# Designing an antibody against an Anabaena thioredoxin family protein

The target is a thioredoxin family protein from an unclassified Anabaena: MQAHQAKYPQIVNAEELQELISRSDLLLLVVFFSPVCGPSHLIESVLADVSVKMQSKVKIVKIDSEAYSNLASHYQVHPLPTLLVFQDGKLIGKIEEEESKKLMSSANLIQRLQPFMKNHSVAD

Starting antibody Fv, with its heavy chain (HC) and light chain (LC) each numbered sequentially: VH: EVQLVESGGGLVQPGGSLRLSCAASGFTLSDYIMSWVRQAPGKGLEWVSLITVFGLIGYADSVKGRFIISRDNSKNTLYLQMNSLRAEDTAVYYCARIGRLDRFDVWGQGTTVTVSS VL: DIQLTQSPSFLSASVGDRVTITCRASQGKNSVFAWYQQKPGKAPKLLIYGATKLHSGVPSRFSGSGSGTEFKLTISSLQPEDFATYYCQQSKSWRSITFGQGTRLEIK

Predicted structure:
């Protein structure tokens, strides 16, 4: 019997995020959100579903854009939610909300992650 | 090509100050964890300090309170301000880039600091 | 607070020998390891990272092994250009980085 766990993305602070970027073997998806912004909450179930379906390939975490505005500015995060894609310690992509309906689908997010899932050589 | 070039080393008296610079080329310094590592004559490597992408800073206990790491992203340059220098700070100081899994993957050739009366 | 001890501190061996350098840490949980080679008058060079991963351009005679608190660097067939000092490095977190005291390898 296969246990199927809902894996809601962990909310991390800057130290935890630096550690994840430094250590993750998986594609790391960093979701900038606002606790007071309705659209930021709408993709929570999608993120949980993708986290389970891609658990061997992708790690998903969330960071509060309001609490870490300097970090959001560093990565030029403007719309929320914005998803940053890290691999091998480097930012390799950014997924911004273009249409909120498209980000409401696990299949759509998985498809948008496919270009990043190729065998990416270590940059530098 | 990826390169780090240290400068600013020299002879200084105990209690004095010195500022080291490390110019980075071939990559954007602010996208990496950057570090200083030193090596006293005839001795092993000693980690000194680092600054992360997010501006978090760590120091070895031996330099905490005396050394200040910083960076200037507009100049793509890392700095080490060394104050209250002691004879045991005499070393070659290397600038290094830290990649994933905390590997020191790029090193400069070092700059020599001598603290002597 | 992390202590990292290499053994032996000094090693003399012949070309073609298999040599092993051991690095022992006081703590191993949530840590990563790397190995460096340094020749006289030169900056260190990365050999192995993540305990076992060979850095690009490093000859395949170098390998890393180990887990927990004990890690080894092995040179399977020593070459004349391998005379150097070797350092292990442990990082428990991004701000907790320690180097071993070094192992000086001389070729007979």
């Amino acid at each position: 019997m296969q246990a199927h766990q809902a894996k809601y993305p962990q909310i991390v602070n800057a130290e935890e995020l630096q550690e994840l970027i430094s250590r993750s073997d998986l594609l790391l998806l960093v979701v900038f959100f606002s606790p007071v912004c309705g659209p930021s909450h709408l993709i929570e179930s999608v993120l949980a579903d993708v986290s389970v379906k891609m658990q061997s390939k992708v790690k998903i975490v969330k960071i509060d854009s309001e609490a870490y505005s300097n970090l959001a500015s560093h990565y030029q995060v403007h719309p929320l939610p914005t998803l940053l894609v890290f691999q091998d310690g480097k930012l390799i992509g950014k997924i911004e909300e273009e249409e909120s309906k498209k980000l409401m689908s696990s299949a759509n997010l998985i498809q948008r992650l496919q270009p990043f899932m190729k065998n990416h050589s270590v940059a530098d | 090509e990826v390169q780090l070039v240290e400068s600013g080393g020299g002879l200084v008296q105990p209690g004095g100050s010195l500022r080291l610079s490390c110019a980075a080329s071939g990559f954007t310094l602010s996208d990496y964890i950057m570090s200083w590592v030193r090596q006293a004559p005839g001795k092993g490597l000693e980690w000194v300090s680092l600054i992360t992408v997010f501006g978090l800073i760590g120091y070895a206990d031996s330099v905490k309170g005396r050394f200040i790491i910083s960076r200037d992203n507009s100049k793509n340059t890392l700095y080490l301000q060394m104050n209250s220098l002691r004879a045991e700070d005499t070393a070659v100081y290397y600038c290094a880039r830290i990649g994933r899994l905390d590997r020191f993957d790029v090193w400069g050739q070092g700059t020599t600091v001598t603290v002597s009366s | 607070d992390i202590q990292l001890t290499q053994s032996p501190s000094f090693l003399s061996a012949s070309v073609g020998d298999r040599v092993t350098i051991t690095c022992r840490a006081s703590q191993g949980k949530n840590s990563v390891f790397a190995w460096y080679q340094q020749k006289p008058g030169k900056a260190p060079k990365l050999l192995i990272y993540g305990a076992t991963k060979l850095h690009s351009g490093v000859p395949s005679r170098f390998s890393g092994s180990g887990s927990g608190t004990e890690f080894k660097l092995t040179i399977s067939s020593l070459q004349p250009e391998d005379f150097a000092t070797y350092y292990c490095q442990q990082s428990k977190s991004w701000r907790s980085i320690t180097f071993g005291q070094g192992t000086r390898l001389e070729i007979k």

All structures and outcomes here are computed predictions, and none has been measured in an experiment.

## The CDR-H3 and CDR-H2 contacts

What does HC R100S/L101Y with LC S91V do to the starting design? The variant ranks far lower, and its placement on the target becomes uncertain. In the starting design, HC Arg100 forms salt bridges with target Asp25 and Asp88, which serine cannot reproduce. Losing that charge is a plausible cause, but HC Leu101 and LC Ser91, which hydrogen-bond to target Ser22 and Arg23 respectively, change at the same time.

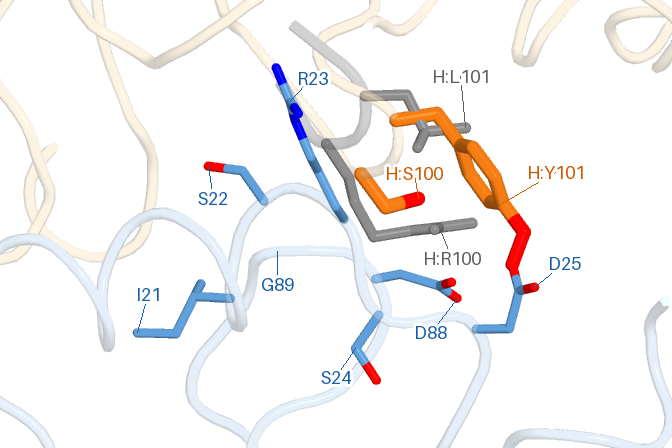
HC R100S/L101Y near target Ser22, Arg23, Asp25 and Asp88, with old side chains in gray, new ones in orange and target residues in blue. Throughout, dashed lines are the polar contacts of just the one model drawn; the text counts only contacts that most of the models share.

How does HC F54L/L56V/L101I fare? It too ranks far lower, with no reliable binding mode predicted. In the incumbent, still the starting design, HC Phe54 nestles among target Leu17, Gln18, Ile21, Leu71 and Tyr75, while HC Leu56 rests against target Ala14 and Glu15. All the replacements are hydrophobic, so shape may matter here, though no single substitution can be blamed.

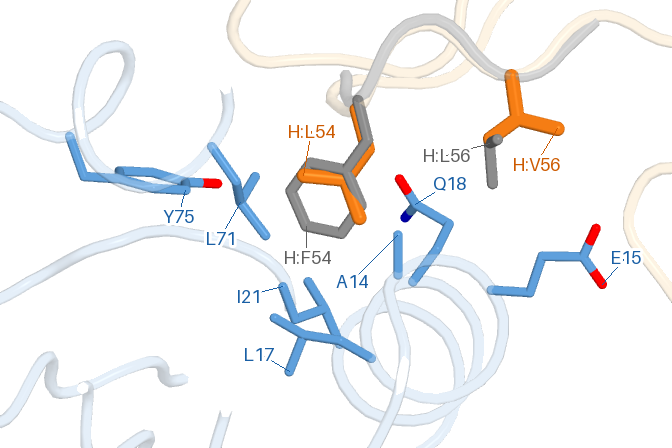
HC F54L/L56V laid onto the earlier design's pose, near target Ala14, Glu15, Leu17, Ile21, Leu71 and Tyr75.

## The light chain and the surface around target Arg23

Does LC K53T make a difference? The ranking is about the same, and the incumbent stays. Neither lysine nor threonine at this CDR-L2 position keeps contact with the target, which probably explains why the charge can go unnoticed.

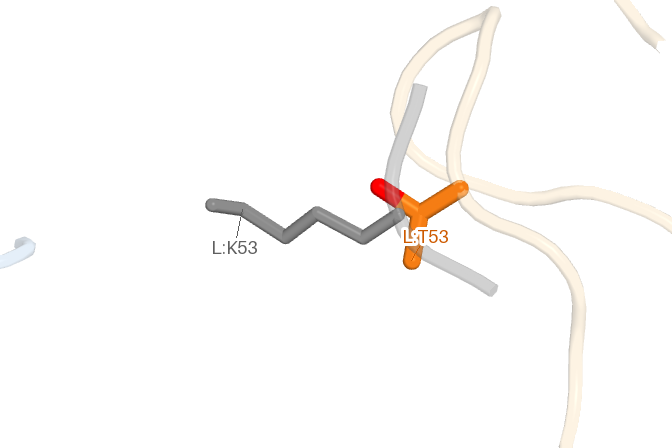
LC K53T, with no target residue close enough to be drawn.

What comes of HC D102N with LC V32F? This variant ranks lower. HC Asp102 in CDR-H3 forms a salt bridge with target Arg23, whereas the neutral asparagine only grazes target Ser22. In CDR-L1, LC Phe32 extends the valine's contact with target Arg23 to Ser22. LC Trp94 gains a backbone hydrogen bond to target Glu19, and LC Ser91 loses its own to target Arg23. The broken charge pair is a likely cost, though it is not tested alone.

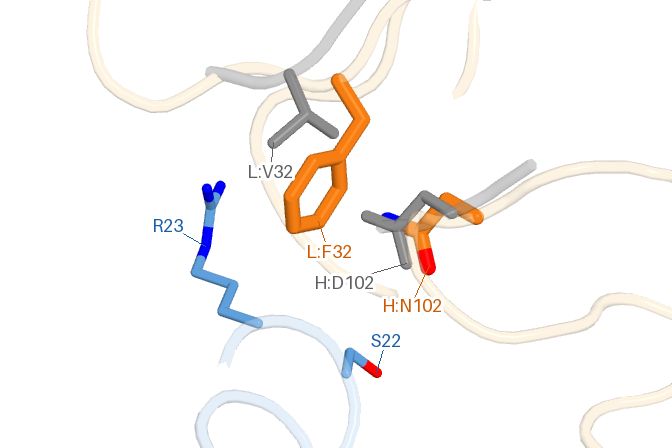
LC V32F and HC D102N beside target Ser22 and Arg23.

## The target's helices and neighboring acidic loops

Where does HC F54I/G99L with LC V32F land? It ranks higher and becomes the incumbent. HC Ile54 keeps most of the phenylalanine's neighbors, giving up target Ile21 and reaching Ala14. HC Leu99 brushes target Asp88, Gly89 and Lys90, where glycine had no lasting contact, and LC Phe32 again covers target Ser22 and Arg23.

Nearby, HC Thr52 gains a hydrogen bond to target Gln18, and the HC Val53 backbone gains one to target Tyr75, while contacts such as HC Val53 with target His74 fade. CDR-H2 may be seated better, but the credit belongs to the substitutions as a group.

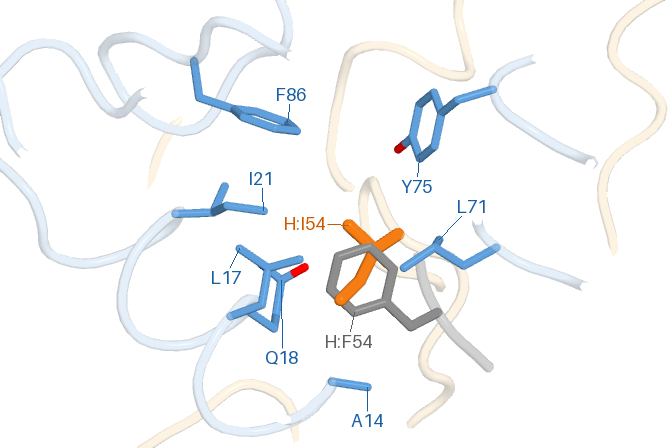
HC F54I among target Ala14, Leu17, Gln18, Ile21, Leu71 and Tyr75.

What happens with HC R100P and LC K92V? The ranking falls far below the incumbent's, and the model cannot settle on a docked arrangement. HC Arg100 pairs with target Asp25 and Asp88 and hydrogen-bonds to the target backbone from Ser22 to Ser24. Proline offers neither charge nor hydrogen-bond donors, and it constrains the loop. LC Lys92 in CDR-L3 bonds to target Arg23 through its backbone, which valine could in principle still do, so suspicion falls mainly on the proline.

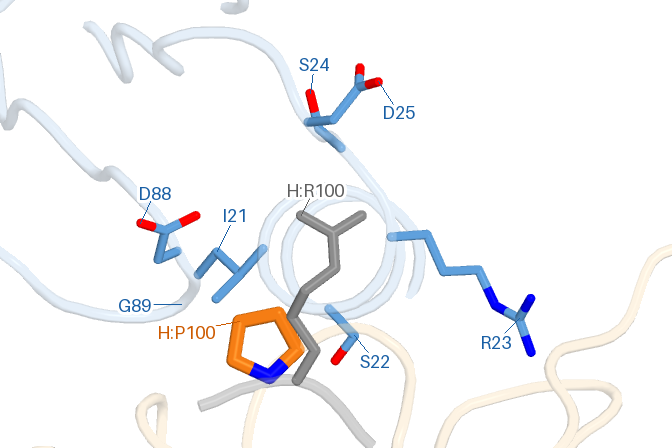
HC R100P near target Ser22, Arg23, Ser24, Asp25 and Asp88.

How does HC L56F with LC S31D compare? It ranks lower. HC Phe56 meets the same target residues as the leucine, Ala14, Glu15 and Gln18, but the backbone hydrogen bond from HC Val53 to target Tyr75 disappears. LC Asp31 forms no salt bridge with target Arg23 and loses even the serine's faint contact. The bulkier ring may nudge CDR-H2 aside, although either substitution could be responsible.

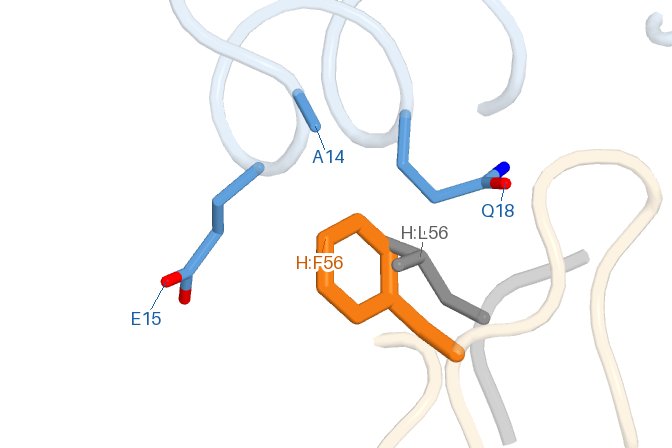
HC L56F beside target Ala14, Glu15 and Gln18.

What is the effect of HC T52A alone? The variant ranks higher and takes over as the incumbent. Alanine gives up the threonine's hydrogen bond to target Gln18 but still touches that residue, and the backbones of HC Val53 and Ile54 now bond to it instead. A smaller side chain seems to let the CDR-H2 main chain engage the glutamine directly. HC Leu101 also gains contact with target Arg23, while HC Leu56 slips off target Gln18 and LC Phe32 off target Ser22.

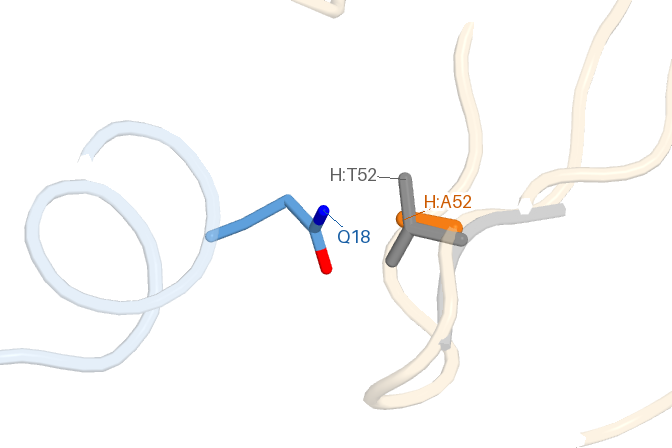
HC T52A next to target Gln18.

Where does HC R97P/R100Y leave the design? It ranks far lower. HC Tyr100 lies against target Asp88 and hydrogen-bonds to it, but the arginine's salt bridges and bonds to the target backbone are gone. HC Leu101 also loses its hold on target Arg23. A neutral ring appears to be a poor substitute in this acidic spot. Position 97 touches the target in neither form, though proline there could distort the base of CDR-H3.

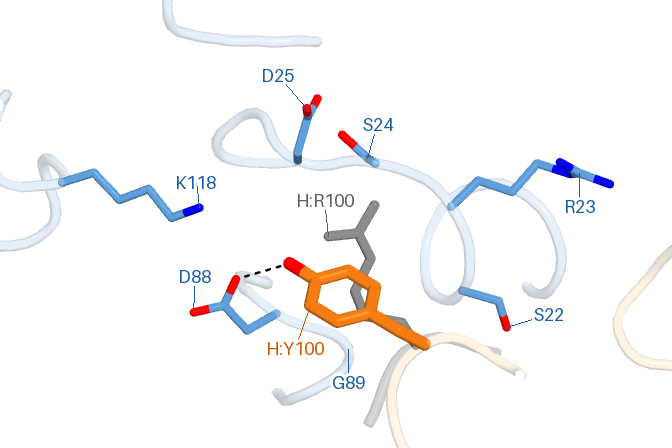
HC R100Y near target Ser22, Arg23, Ser24, Asp25 and Asp88.

## CDR-H1, CDR-H2 and target Gln18

What follows from HC A52N? This substitution ranks far lower and leaves the complex without a dependable predicted structure. HC Ala52 sits directly against target Gln18. Asparagine could hydrogen-bond to a glutamine in principle, but probably lacks the room here. Alanine ranking above both threonine and asparagine suggests that small size matters more than polarity at this position.

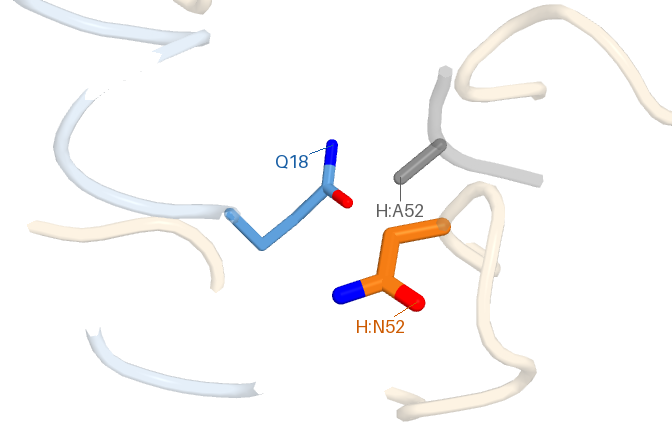
HC A52N next to target Gln18.

And HC D31N/I33Q? The pair ranks higher and is carried forward as the incumbent. In CDR-H1, HC Asp31 only skims target Gly89, Lys90 and Leu91, whereas asparagine settles against Leu91 and makes a backbone-to-backbone hydrogen bond with it. HC Gln33 turns the isoleucine's glancing contact with target Gln18 into a hydrogen bond.

A neutral residue may sit more easily beside the target's leucine, and an amide suits its glutamine, but the two effects cannot be separated. The gain comes despite lost hydrogen bonds between the HC Val53 backbone and target Gln18, and between HC Arg100 and the target Ser24 backbone.

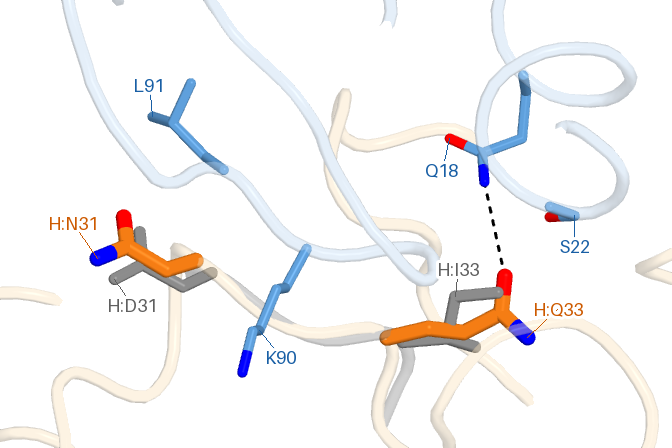
HC D31N/I33Q with target Gln18, Ser22, Lys90 and Leu91.

What does HC Q33A/A52T/I54F bring? It ranks far lower, and no trustworthy pose emerges. All three positions meet target Gln18 in the incumbent. Alanine cannot make the side-chain hydrogen bond of HC Gln33, while threonine and phenylalanine restore bulk to CDR-H2. Those two residues were compatible with a defined interface in the starting design, so their effect probably depends on their neighbors.

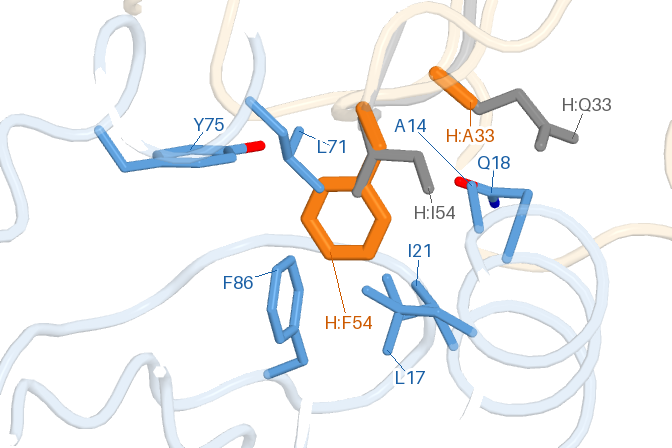
HC I54F/Q33A laid onto the earlier design's pose, near target Leu17, Gln18, Ile21, Leu71 and Tyr75.

## The light-chain loops and nearby heavy-chain positions

Does HC L29I with LC K53T/R95S shift the ranking? It stays about level, so the incumbent is kept. HC position 29 and LC position 53 have no persistent target contact before or after. In CDR-L3, serine removes the salt bridge between LC Arg95 and target Glu15, while LC Trp94 comes to rest against that glutamate. Either the salt bridge contributes little or the new contact makes up for it.

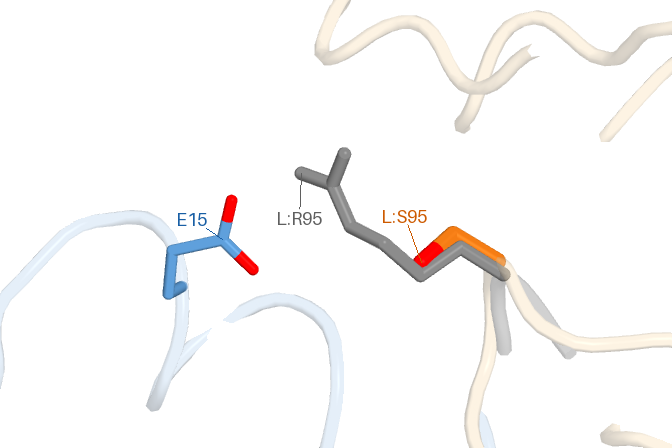
LC R95S near target Glu15.

What about LC N30G? The variant ranks much the same and is not adopted. LC Asn30 in CDR-L1 has only a marginal contact with target Arg23, and glycine has none, so there seems to be little to lose. HC Arg100 regains its hydrogen bond to the target Ser24 backbone without an evident benefit.

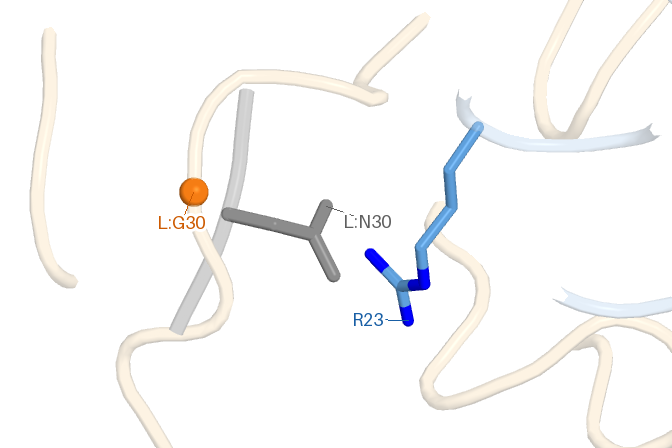
LC N30G near target Arg23.

How does LC K53T behave by itself on the present incumbent? Once more the ranking is essentially unchanged. Even with the substitutions adopted since it was first tried, neither side chain engages the target, and the lysine stays.

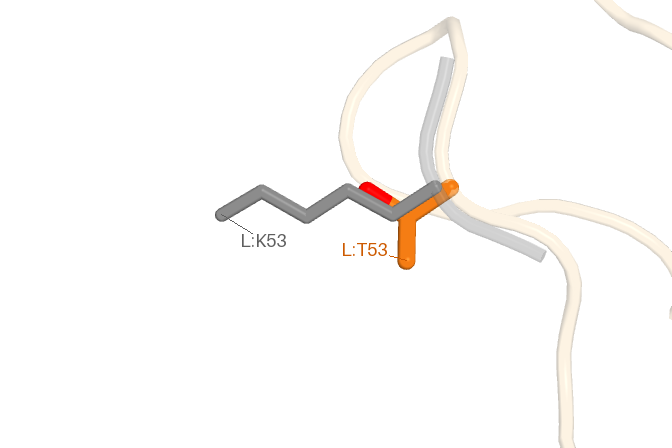
LC K53T, with no target residue near enough to appear.

What results from HC F104M with LC N30G? It ranks about even with the incumbent, which remains in place. Neither phenylalanine nor methionine at this CDR-H3 position holds a target contact, and LC Gly30 again drops only the light touch on target Arg23. Both positions appear to tolerate these replacements.

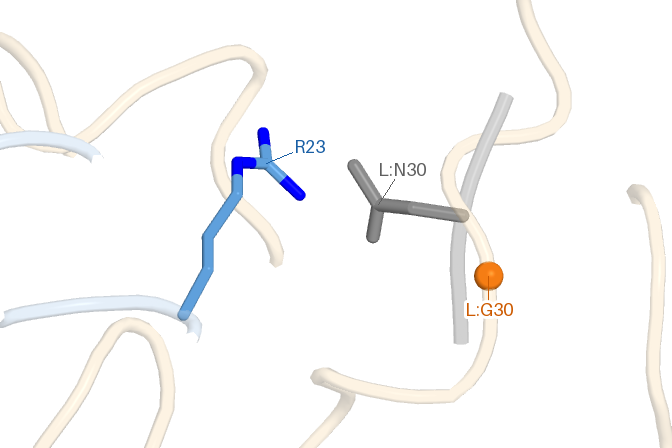
LC N30G beside target Arg23.

## What this target wants from a binder

The best design overall carries HC D31N/I33Q/T52A/F54I/G99L and LC V32F. It ranks far higher than the starting design, and its interface is predicted with confidence.

Its sequence is: VH: EVQLVESGGGLVQPGGSLRLSCAASGFTLSNYQMSWVRQAPGKGLEWVSLIAVIGLIGYADSVKGRFIISRDNSKNTLYLQMNSLRAEDTAVYYCARILRLDRFDVWGQGTTVTVSS VL: DIQLTQSPSFLSASVGDRVTITCRASQGKNSFFAWYQQKPGKAPKLLIYGATKLHSGVPSRFSGSGSGTEFKLTISSLQPEDFATYYCQQSKSWRSITFGQGTRLEIK

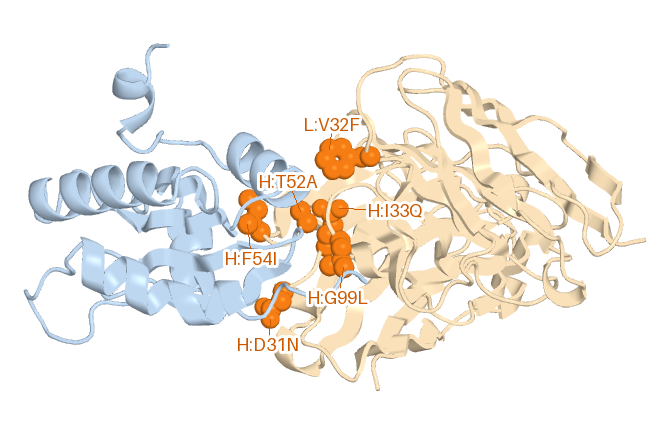
The whole final complex, with the target in pale blue, the binder in pale orange and side chains that differ from the start as orange spheres.

Around target Gln18, the predictions favor a small residue at HC 52, where alanine has the clearest single-substitution support. They also favor, as parts of combinations, a hydrogen-bonding glutamine at HC 33 and isoleucine at HC 54, against target Ala14, Leu17 and Leu71. Leucine stays at HC 56, covering target Ala14 and Glu15.

At the acidic patch of target Asp25 and Asp88, they favor arginine at HC 100. Every variant replacing it ranks far lower, though each also carries other substitutions. Target Ser22 and Arg23 are covered by hydrophobic side chains, HC Leu101 on both and LC Phe32 on Arg23, and the LC Lys92 backbone adds a hydrogen bond. Along the target strand, neutral HC Asn31 meets Leu91, while HC Tyr32 and Leu99 lie against Lys90.

LC positions 30, 53 and 95 and HC positions 29 and 104 accept the replacements tried, without gain. The predictions argue against enlarging HC 52 or removing the charge at HC 100 and, more tentatively, against an aromatic ring at HC 56 or neutralizing HC Asp102.